Designing a nanobody against a bacterial Fe-S cluster protein

The target was an Fe-S cluster protein from the bacterial candidate phyla, or possibly one domain of it. The binding site lay mostly on helices, with a few loop residues, and mixed greasy methionines and leucines with polar and charged side chains.

Target sequence: MAILSADVYKEMILDLYKNPLHRGVLDPCDVWHRDGSMFCGDDITIFIRFGKGKIIEDISHSGHGCAISQAAVSLLTEHVKKKTKDDALHITNEQMVAMLGIPISPARMGCALLGLKALRGALEKET

Starting nanobody: EVQLVESGGGLVQAGGSLRLSCVASGITIDDLFVAWYRQPPGNERDWVATILNSYKHYADSVKGRFTVSRDNAKNTLYLQMNSLEPEDTATYYCWDTFNKIWGQGTLVTVSS

In silico complex, binder last:
Amino acid sequence: MAILSADVYKEMILDLYKNPLHRGVLDPCDVWHRDGSMFCGDDITIFIRFGKGKIIEDISHSGHGCAISQAAVSLLTEHVKKKTKDDALHITNEQMVAMLGIPISPARMGCALLGLKALRGALEKET
Amino acid sequence: EVQLVESGGGLVQAGGSLRLSCVASGITIDDLFVAWYRQPPGNERDWVATILNSYKHYADSVKGRFTVSRDNAKNTLYLQMNSLEPEDTATYYCWDTFNKIWGQGTLVTVSS
């Protein structure tokens, strides 16, 4: 089994930290939710506007955090844009970590999953 | 089950172009996070490019010459290779990051 080089994913994480995807405040939006990390002070807010069929028509994030949390939420928001709410709710913690492509220590796991936690919180506000 | 099948490889002269295809089955490409790899003869697989929807990231050795894209209607990912060099000779694979599945590969040979 070929394994992607950790250097490749570290380069991608730094690229996304410097050039984030979907960063900003979405106004108007249908729902938003903010979540934070008790241990590192990172916070992420997710903004969502839905279209026909509960499609995530537009999505953005704002906040502050380390390279891991910011790269993760960039990849996540890119991945779920144009998916249904239900499809986005099926994204697992394991899939989010897989997108980063590097080993995530227990100390950094909260950072890696913060955006996904905020996404789930925002999606649960849509009725 | 998820399968990836590459095609479009062949023999091309240096400076030429070639487009590779990676056709997905068992899953839509909307649900994929895909990377292209290549394995030169007698060497390890090297990363070439990654695509997640509109996000694209390239190895320095191919940047400006190779472009990844997708066609949702055909459930297909593409690697457009321009200004090919003999050093680009390799078997090219697509890799599904989520399901950890390789395609079978397609051989590209660039002659001088």

All structures and binding outcomes described here came from calculation, not from experiment. Residues are numbered sequentially along each chain, not by an antibody scheme, and belong to the nanobody unless marked as the target's.

In the starting model, all three binding loops (CDRs) reached the site. Phe33 of CDR1 lay against target Met12 and Met99, CDR2 stretched from target Met12 and Asp15 to Glu78 and His79, and Phe98 of CDR3 met target His79 and Met99. Each variant was made from, and compared with, the best design so far, called the baseline.

Variant 1. The swaps D30N in CDR1 and L52P in CDR2 gave a large predicted loss. Asn30 kept the backbone hydrogen bond to target Lys83. Leu52 had rested against target Leu75, Glu78 and His79, whereas proline only grazed the first two. Lost packing and proline's constraint on the loop backbone were plausible causes.

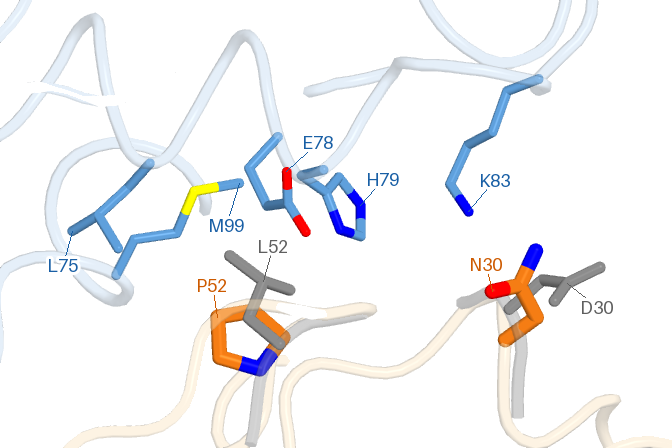
L52P and D30N, with old side chains gray, new ones orange, and target residues including Leu75, Glu78, His79 and Lys83 blue. Throughout, dashed lines are the polar contacts of just the one model drawn; the text goes by what most predictions agree on, which may be fewer bonds.

Variant 2. I29V, L52D and F98L, one in each CDR, were predicted to strengthen binding. Asp52 gave up leucine's broader packing but hydrogen-bonded to target His79, whose ring is a natural partner for a carboxylate. Leu98 kept phenylalanine's contacts and added target Gln95, while position 29 stayed off the interface. Elsewhere, Thr97 gained target Ala98, Trp95 left target Leu4, and Tyr55 lost its hydrogen bond to target Asp15. No swap could be credited alone, and all three entered the baseline.

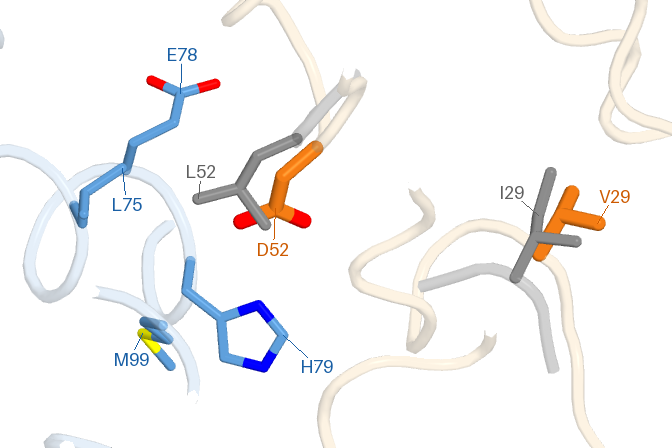
L52D and I29V with target Leu75, Glu78, His79 and Met99.

Variant 3. Y55H in CDR2 with K100F in CDR3 was strongly disfavored by the calculation. The nanobody could not be placed reliably. Lys100 had made no lasting contact, but Tyr55 had covered target Met12, Leu16, Leu21 and Leu75. A smaller, more polar histidine probably suited that hydrophobic patch poorly.

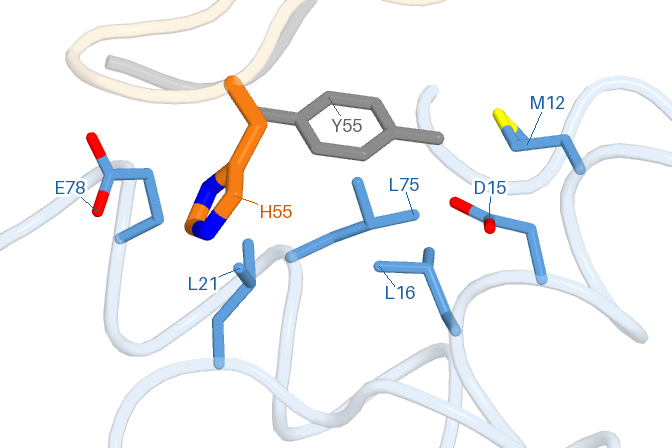
Y55H laid onto the baseline pose, with target Met12, Leu16, Leu21 and Leu75.

Variant 4. Combining F33P with the reversions D52L and L98F brought a large predicted loss. Phe33 had pressed against target Leu75 and Met99, and proline scarcely reached the methionine. Leu52 regained its old packing at the expense of the hydrogen bond to target His79, and Phe98 kept leucine's partners. Losing the ring at 33, that bond, or both may have been responsible.

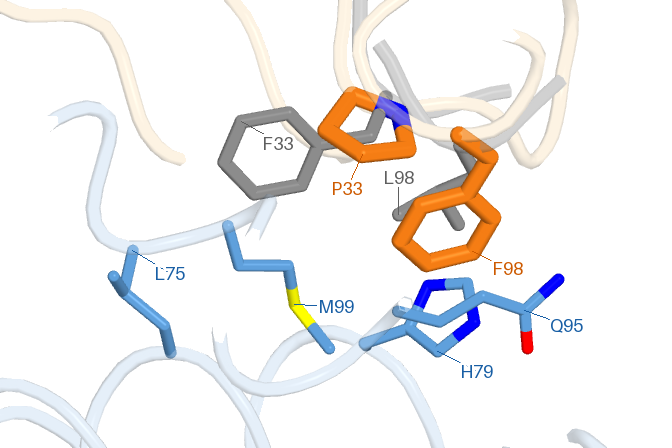
L98F and F33P with target Leu75, His79, Gln95 and Met99.

Variant 5. D30N with L98F left predicted binding about the same, and the baseline stood. The hydrogen bond from position 30 to target Lys83 survived, as expected for one made by the backbone. Phenylalanine touched target His79, Gln95 and Met99 just as leucine had, suggesting that either hydrophobic side chain could serve.

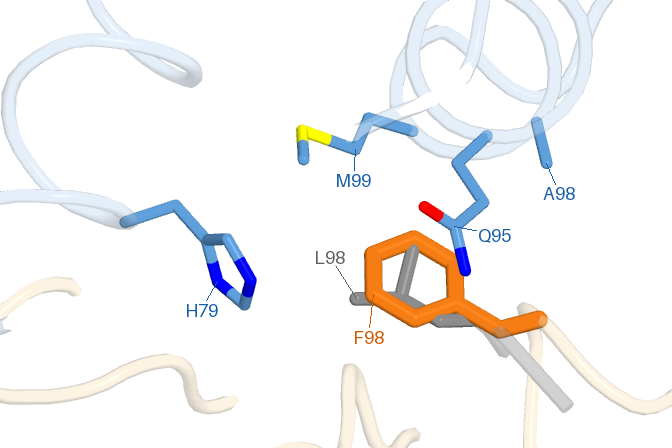
L98F beside target His79, Gln95, Ala98 and Met99.

Variant 6. F33G in CDR1 and H57A in CDR2 were predicted to weaken binding sharply. Gly33 lost touch with target Leu75 and Met99, and Ala57 with target Met12 and Asp15. The nanobody shifted, bringing Trp47 and Thr50 onto target Met12, but the new contacts apparently did not make up for those removed.

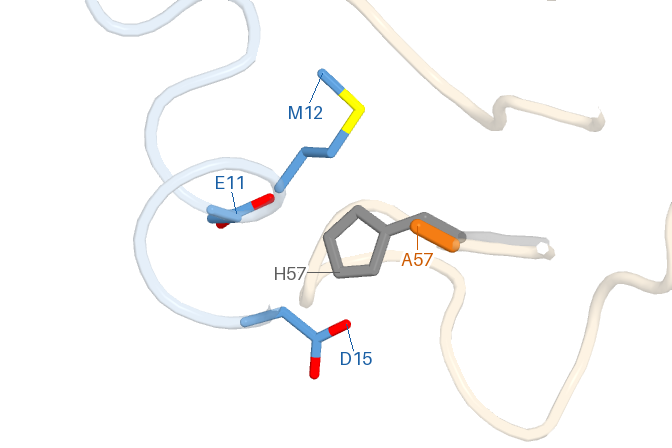
H57A beside target Glu11, Met12 and Asp15.

Variant 7. Pairing F33G with L98F produced a large predicted loss, and no dependable model of the complex emerged. Since L98F had been tolerated in variant 5, suspicion fell on glycine, which had no side chain to cover target Leu75 and Met99 and may also have loosened CDR1.

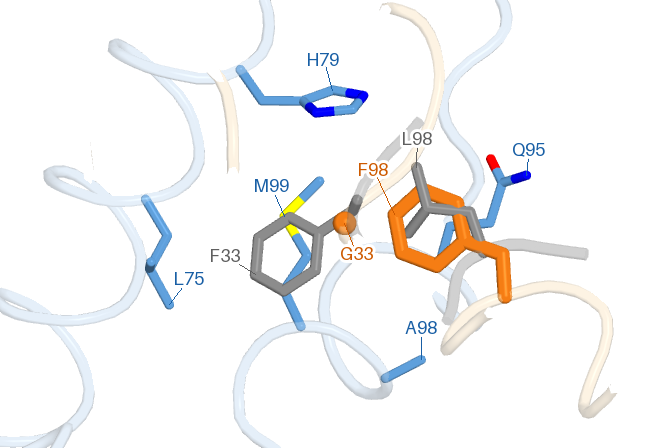
L98F and F33G with target Leu75, His79, Gln95 and Met99.

Variant 8. The neighboring CDR2 swaps D52R and N53I were heavily disfavored by the calculation. The binding geometry became uncertain, so only the old contacts offered clues. Asp52 had hydrogen-bonded to target His79, and Asn53 to the backbone of target Glu78. Arginine reversed the charge and added bulk, while isoleucine's side chain cannot hydrogen-bond, so both links were probably disrupted.

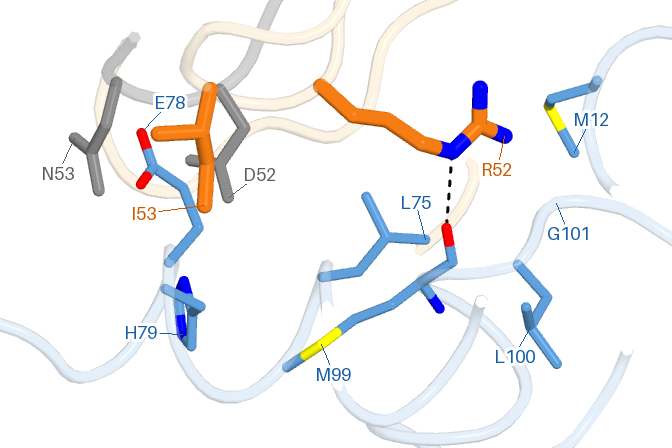
D52R and N53I amid target residues including Leu75, Glu78, His79 and Met99.

Variant 9. F33L, D52S and L98V together gave a large predicted loss, with no trustworthy placement on the target. Each swap shortened a contacting side chain. The set may have fallen short of target Leu75, His79 and Met99, even though positions 33 and 98 remained hydrophobic.

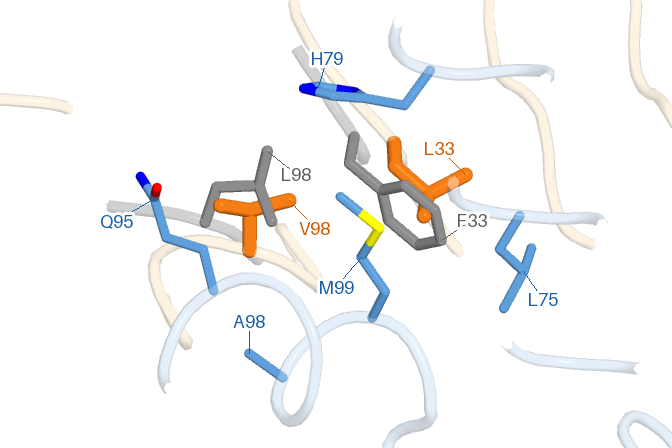
L98V and F33L with target Leu75, His79, Gln95 and Met99.

Variant 10. D31A in CDR1 and D52G in CDR2 were predicted to weaken binding greatly. The calculation found no convincing arrangement. Two carboxylates had been removed, one that formed a salt bridge with target Lys83 and one that bonded to target His79, and either removal could have mattered.

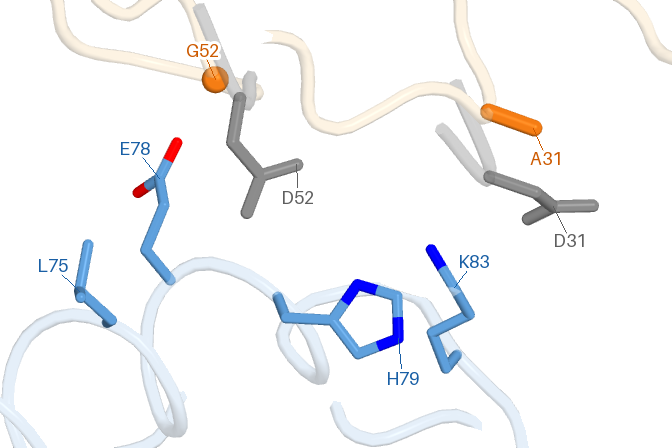
D52G and D31A with target Leu75, Glu78, His79 and Lys83.

Variant 11. D30S with H57A yielded a predicted gain. Ser30 let go of target Lys83, and Ala57 touched target Met12 but, unlike histidine, not Asp15. Framework residues Glu44, Arg45 and Trp47 picked up target Ile3, Ala2 and Tyr9, respectively, so smaller side chains perhaps let the nanobody settle differently. The result also pointed to F33G as the likelier problem in variant 6. Both D30S and H57A joined the baseline.

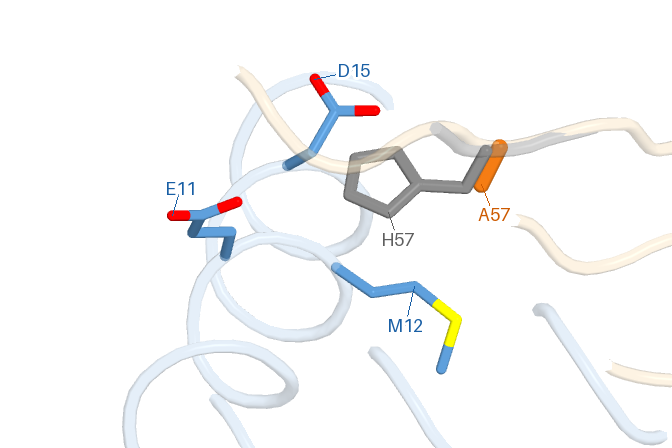
H57A with target Glu11, Met12 and Asp15.

Variant 12. F33W, D52N and N53V were strongly disfavored by the calculation, which left the complex poorly defined. Tryptophan may have been too bulky against target Leu75 and Met99. Asparagine also removed the charge beside target His79, and valine lacked the amide with which Asn53 had bonded to the backbone of target Glu78 and His79.

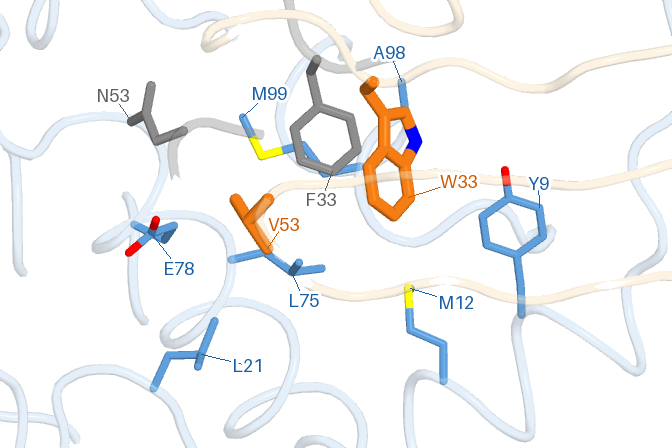
F33W and N53V amid target residues including Met12, Leu75, Glu78 and Met99.

Variant 13. With N53Y and L98F, the predicted loss was large. Tyr53 still leaned on target Glu78 but made neither of asparagine's hydrogen bonds to the target backbone, and the framework contacts gained in variant 11 disappeared. Phe98 kept leucine's partners and had been tolerated before, which implicated the loss of the small amide at 53.

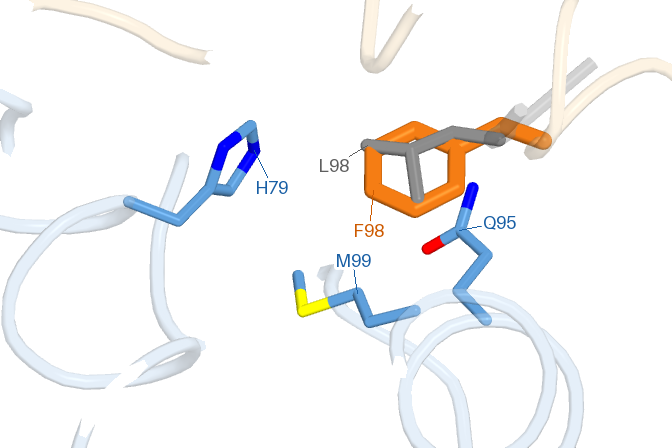
L98F with target His79, Gln95 and Met99.

Variant 14. T28D in CDR1 and A59G in CDR2 made no appreciable difference to predicted binding, and neither was kept. Position 28 had no regular partner before or after. Ala59 had only brushed target Val8 and Glu11, and glycine still brushed the valine, so little changed at the interface.

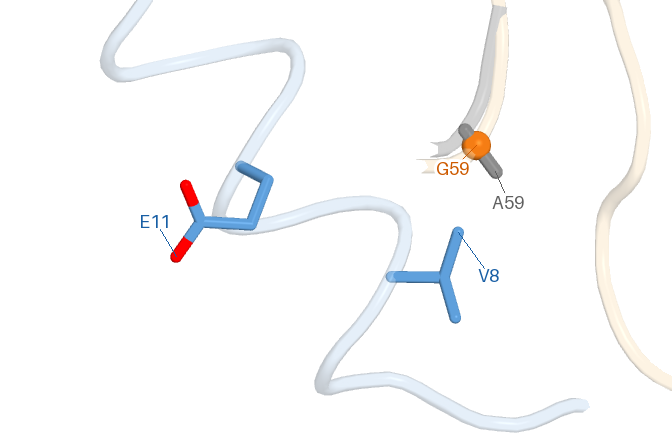
A59G beside target Val8 and Glu11.

Variant 15. F33V with Y55N was predicted to weaken binding severely, and no reliable binding mode was found. Between them, the two rings had covered target Leu16, Leu21, Leu75, Glu78 and Met99. A short valine and a polar asparagine presumably left much of that largely hydrophobic surface unmatched.

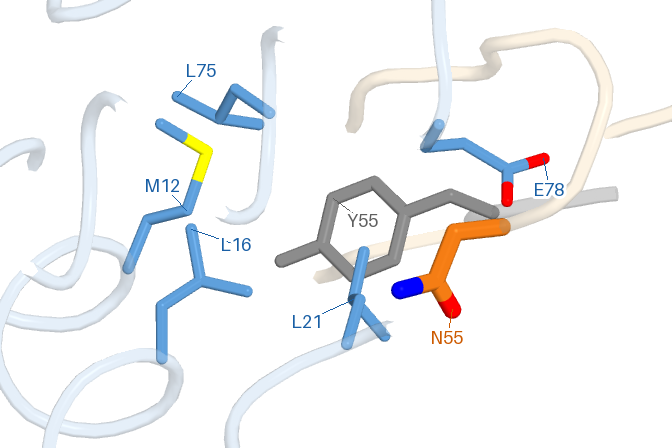
Y55N laid onto the baseline pose, with target Met12, Leu16, Leu21, Leu75 and Glu78.

Variant 16. F33L and N53D led to a large predicted loss, with the nanobody's position left in doubt. Leucine offered less surface than phenylalanine to target Leu75 and Met99. Aspartate kept asparagine's shape but lost its hydrogen-bond donor, and its negative charge may have repelled target Glu78.

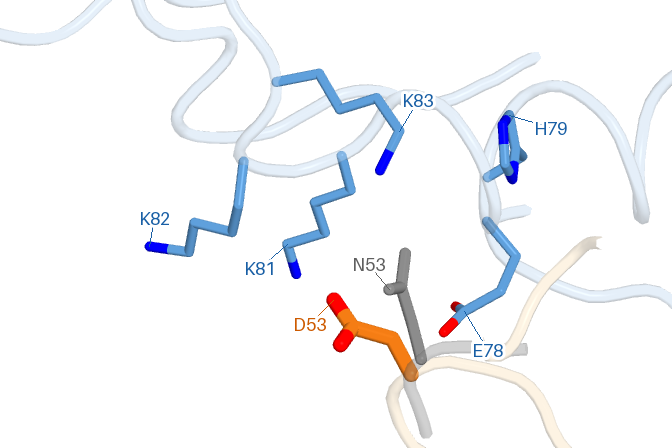
N53D laid onto the baseline pose, with target Glu78, His79, Lys81, Lys82 and Lys83.

Variant 17. T28D and V34F, both in CDR1, were favored by the calculation and carried forward. Neither position touched the target consistently before or after, so the contacts did not explain the gain. T28D had appeared in a neutral variant, hinting that Phe34 mattered, perhaps by bracing the loop beside Phe33, but it was never tested alone.

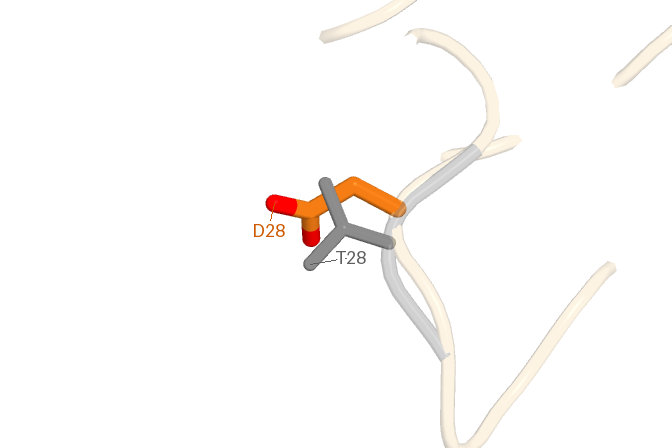
T28D, with no target residue near enough to be drawn.

Variant 17 was the best design overall, with a confidently modelled interface and a large predicted gain over the start. It carried T28D, I29V, D30S, V34F, L52D, H57A and F98L.

Final nanobody: EVQLVESGGGLVQAGGSLRLSCVASGIDVSDLFFAWYRQPPGNERDWVATIDNSYKAYADSVKGRFTVSRDNAKNTLYLQMNSLEPEDTATYYCWDTLNKIWGQGTLVTVSS

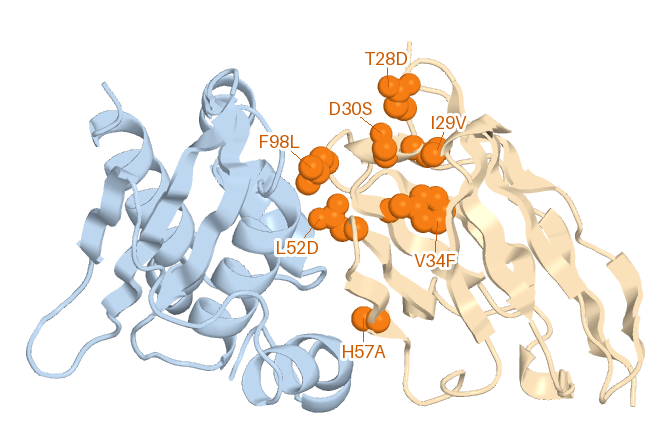
The whole final complex, with the target pale blue, the nanobody pale orange, and side chains that differ from the start as orange spheres.

Against this target, the predictions favored broad hydrophobic coverage beside a few short polar side chains. The coverage came from Phe33 on target Leu75 and Met99, Tyr55 on target Met12, Leu16, Leu21 and Leu75, and leucine or phenylalanine at 98 on target His79, Gln95 and Met99. Trp47 and a small Ala57 also met target Met12. On the polar side, Asp52 hydrogen-bonded to target His79, while Asn53 and the backbone of Ser54 bonded to target Glu78. Positions 28 to 30 and 59 appeared more forgiving.

The calculation disfavored every variant that replaced Phe33, Asn53 or Tyr55, or replaced Asp52 once it was present, although these swaps always came with others. The changes to avoid were therefore, by inference, shrinking or enlarging the ring at 33, putting a smaller polar residue at 55, removing the carboxylate at 52, and trading the amide at 53 for a hydrophobic, aromatic or acidic side chain.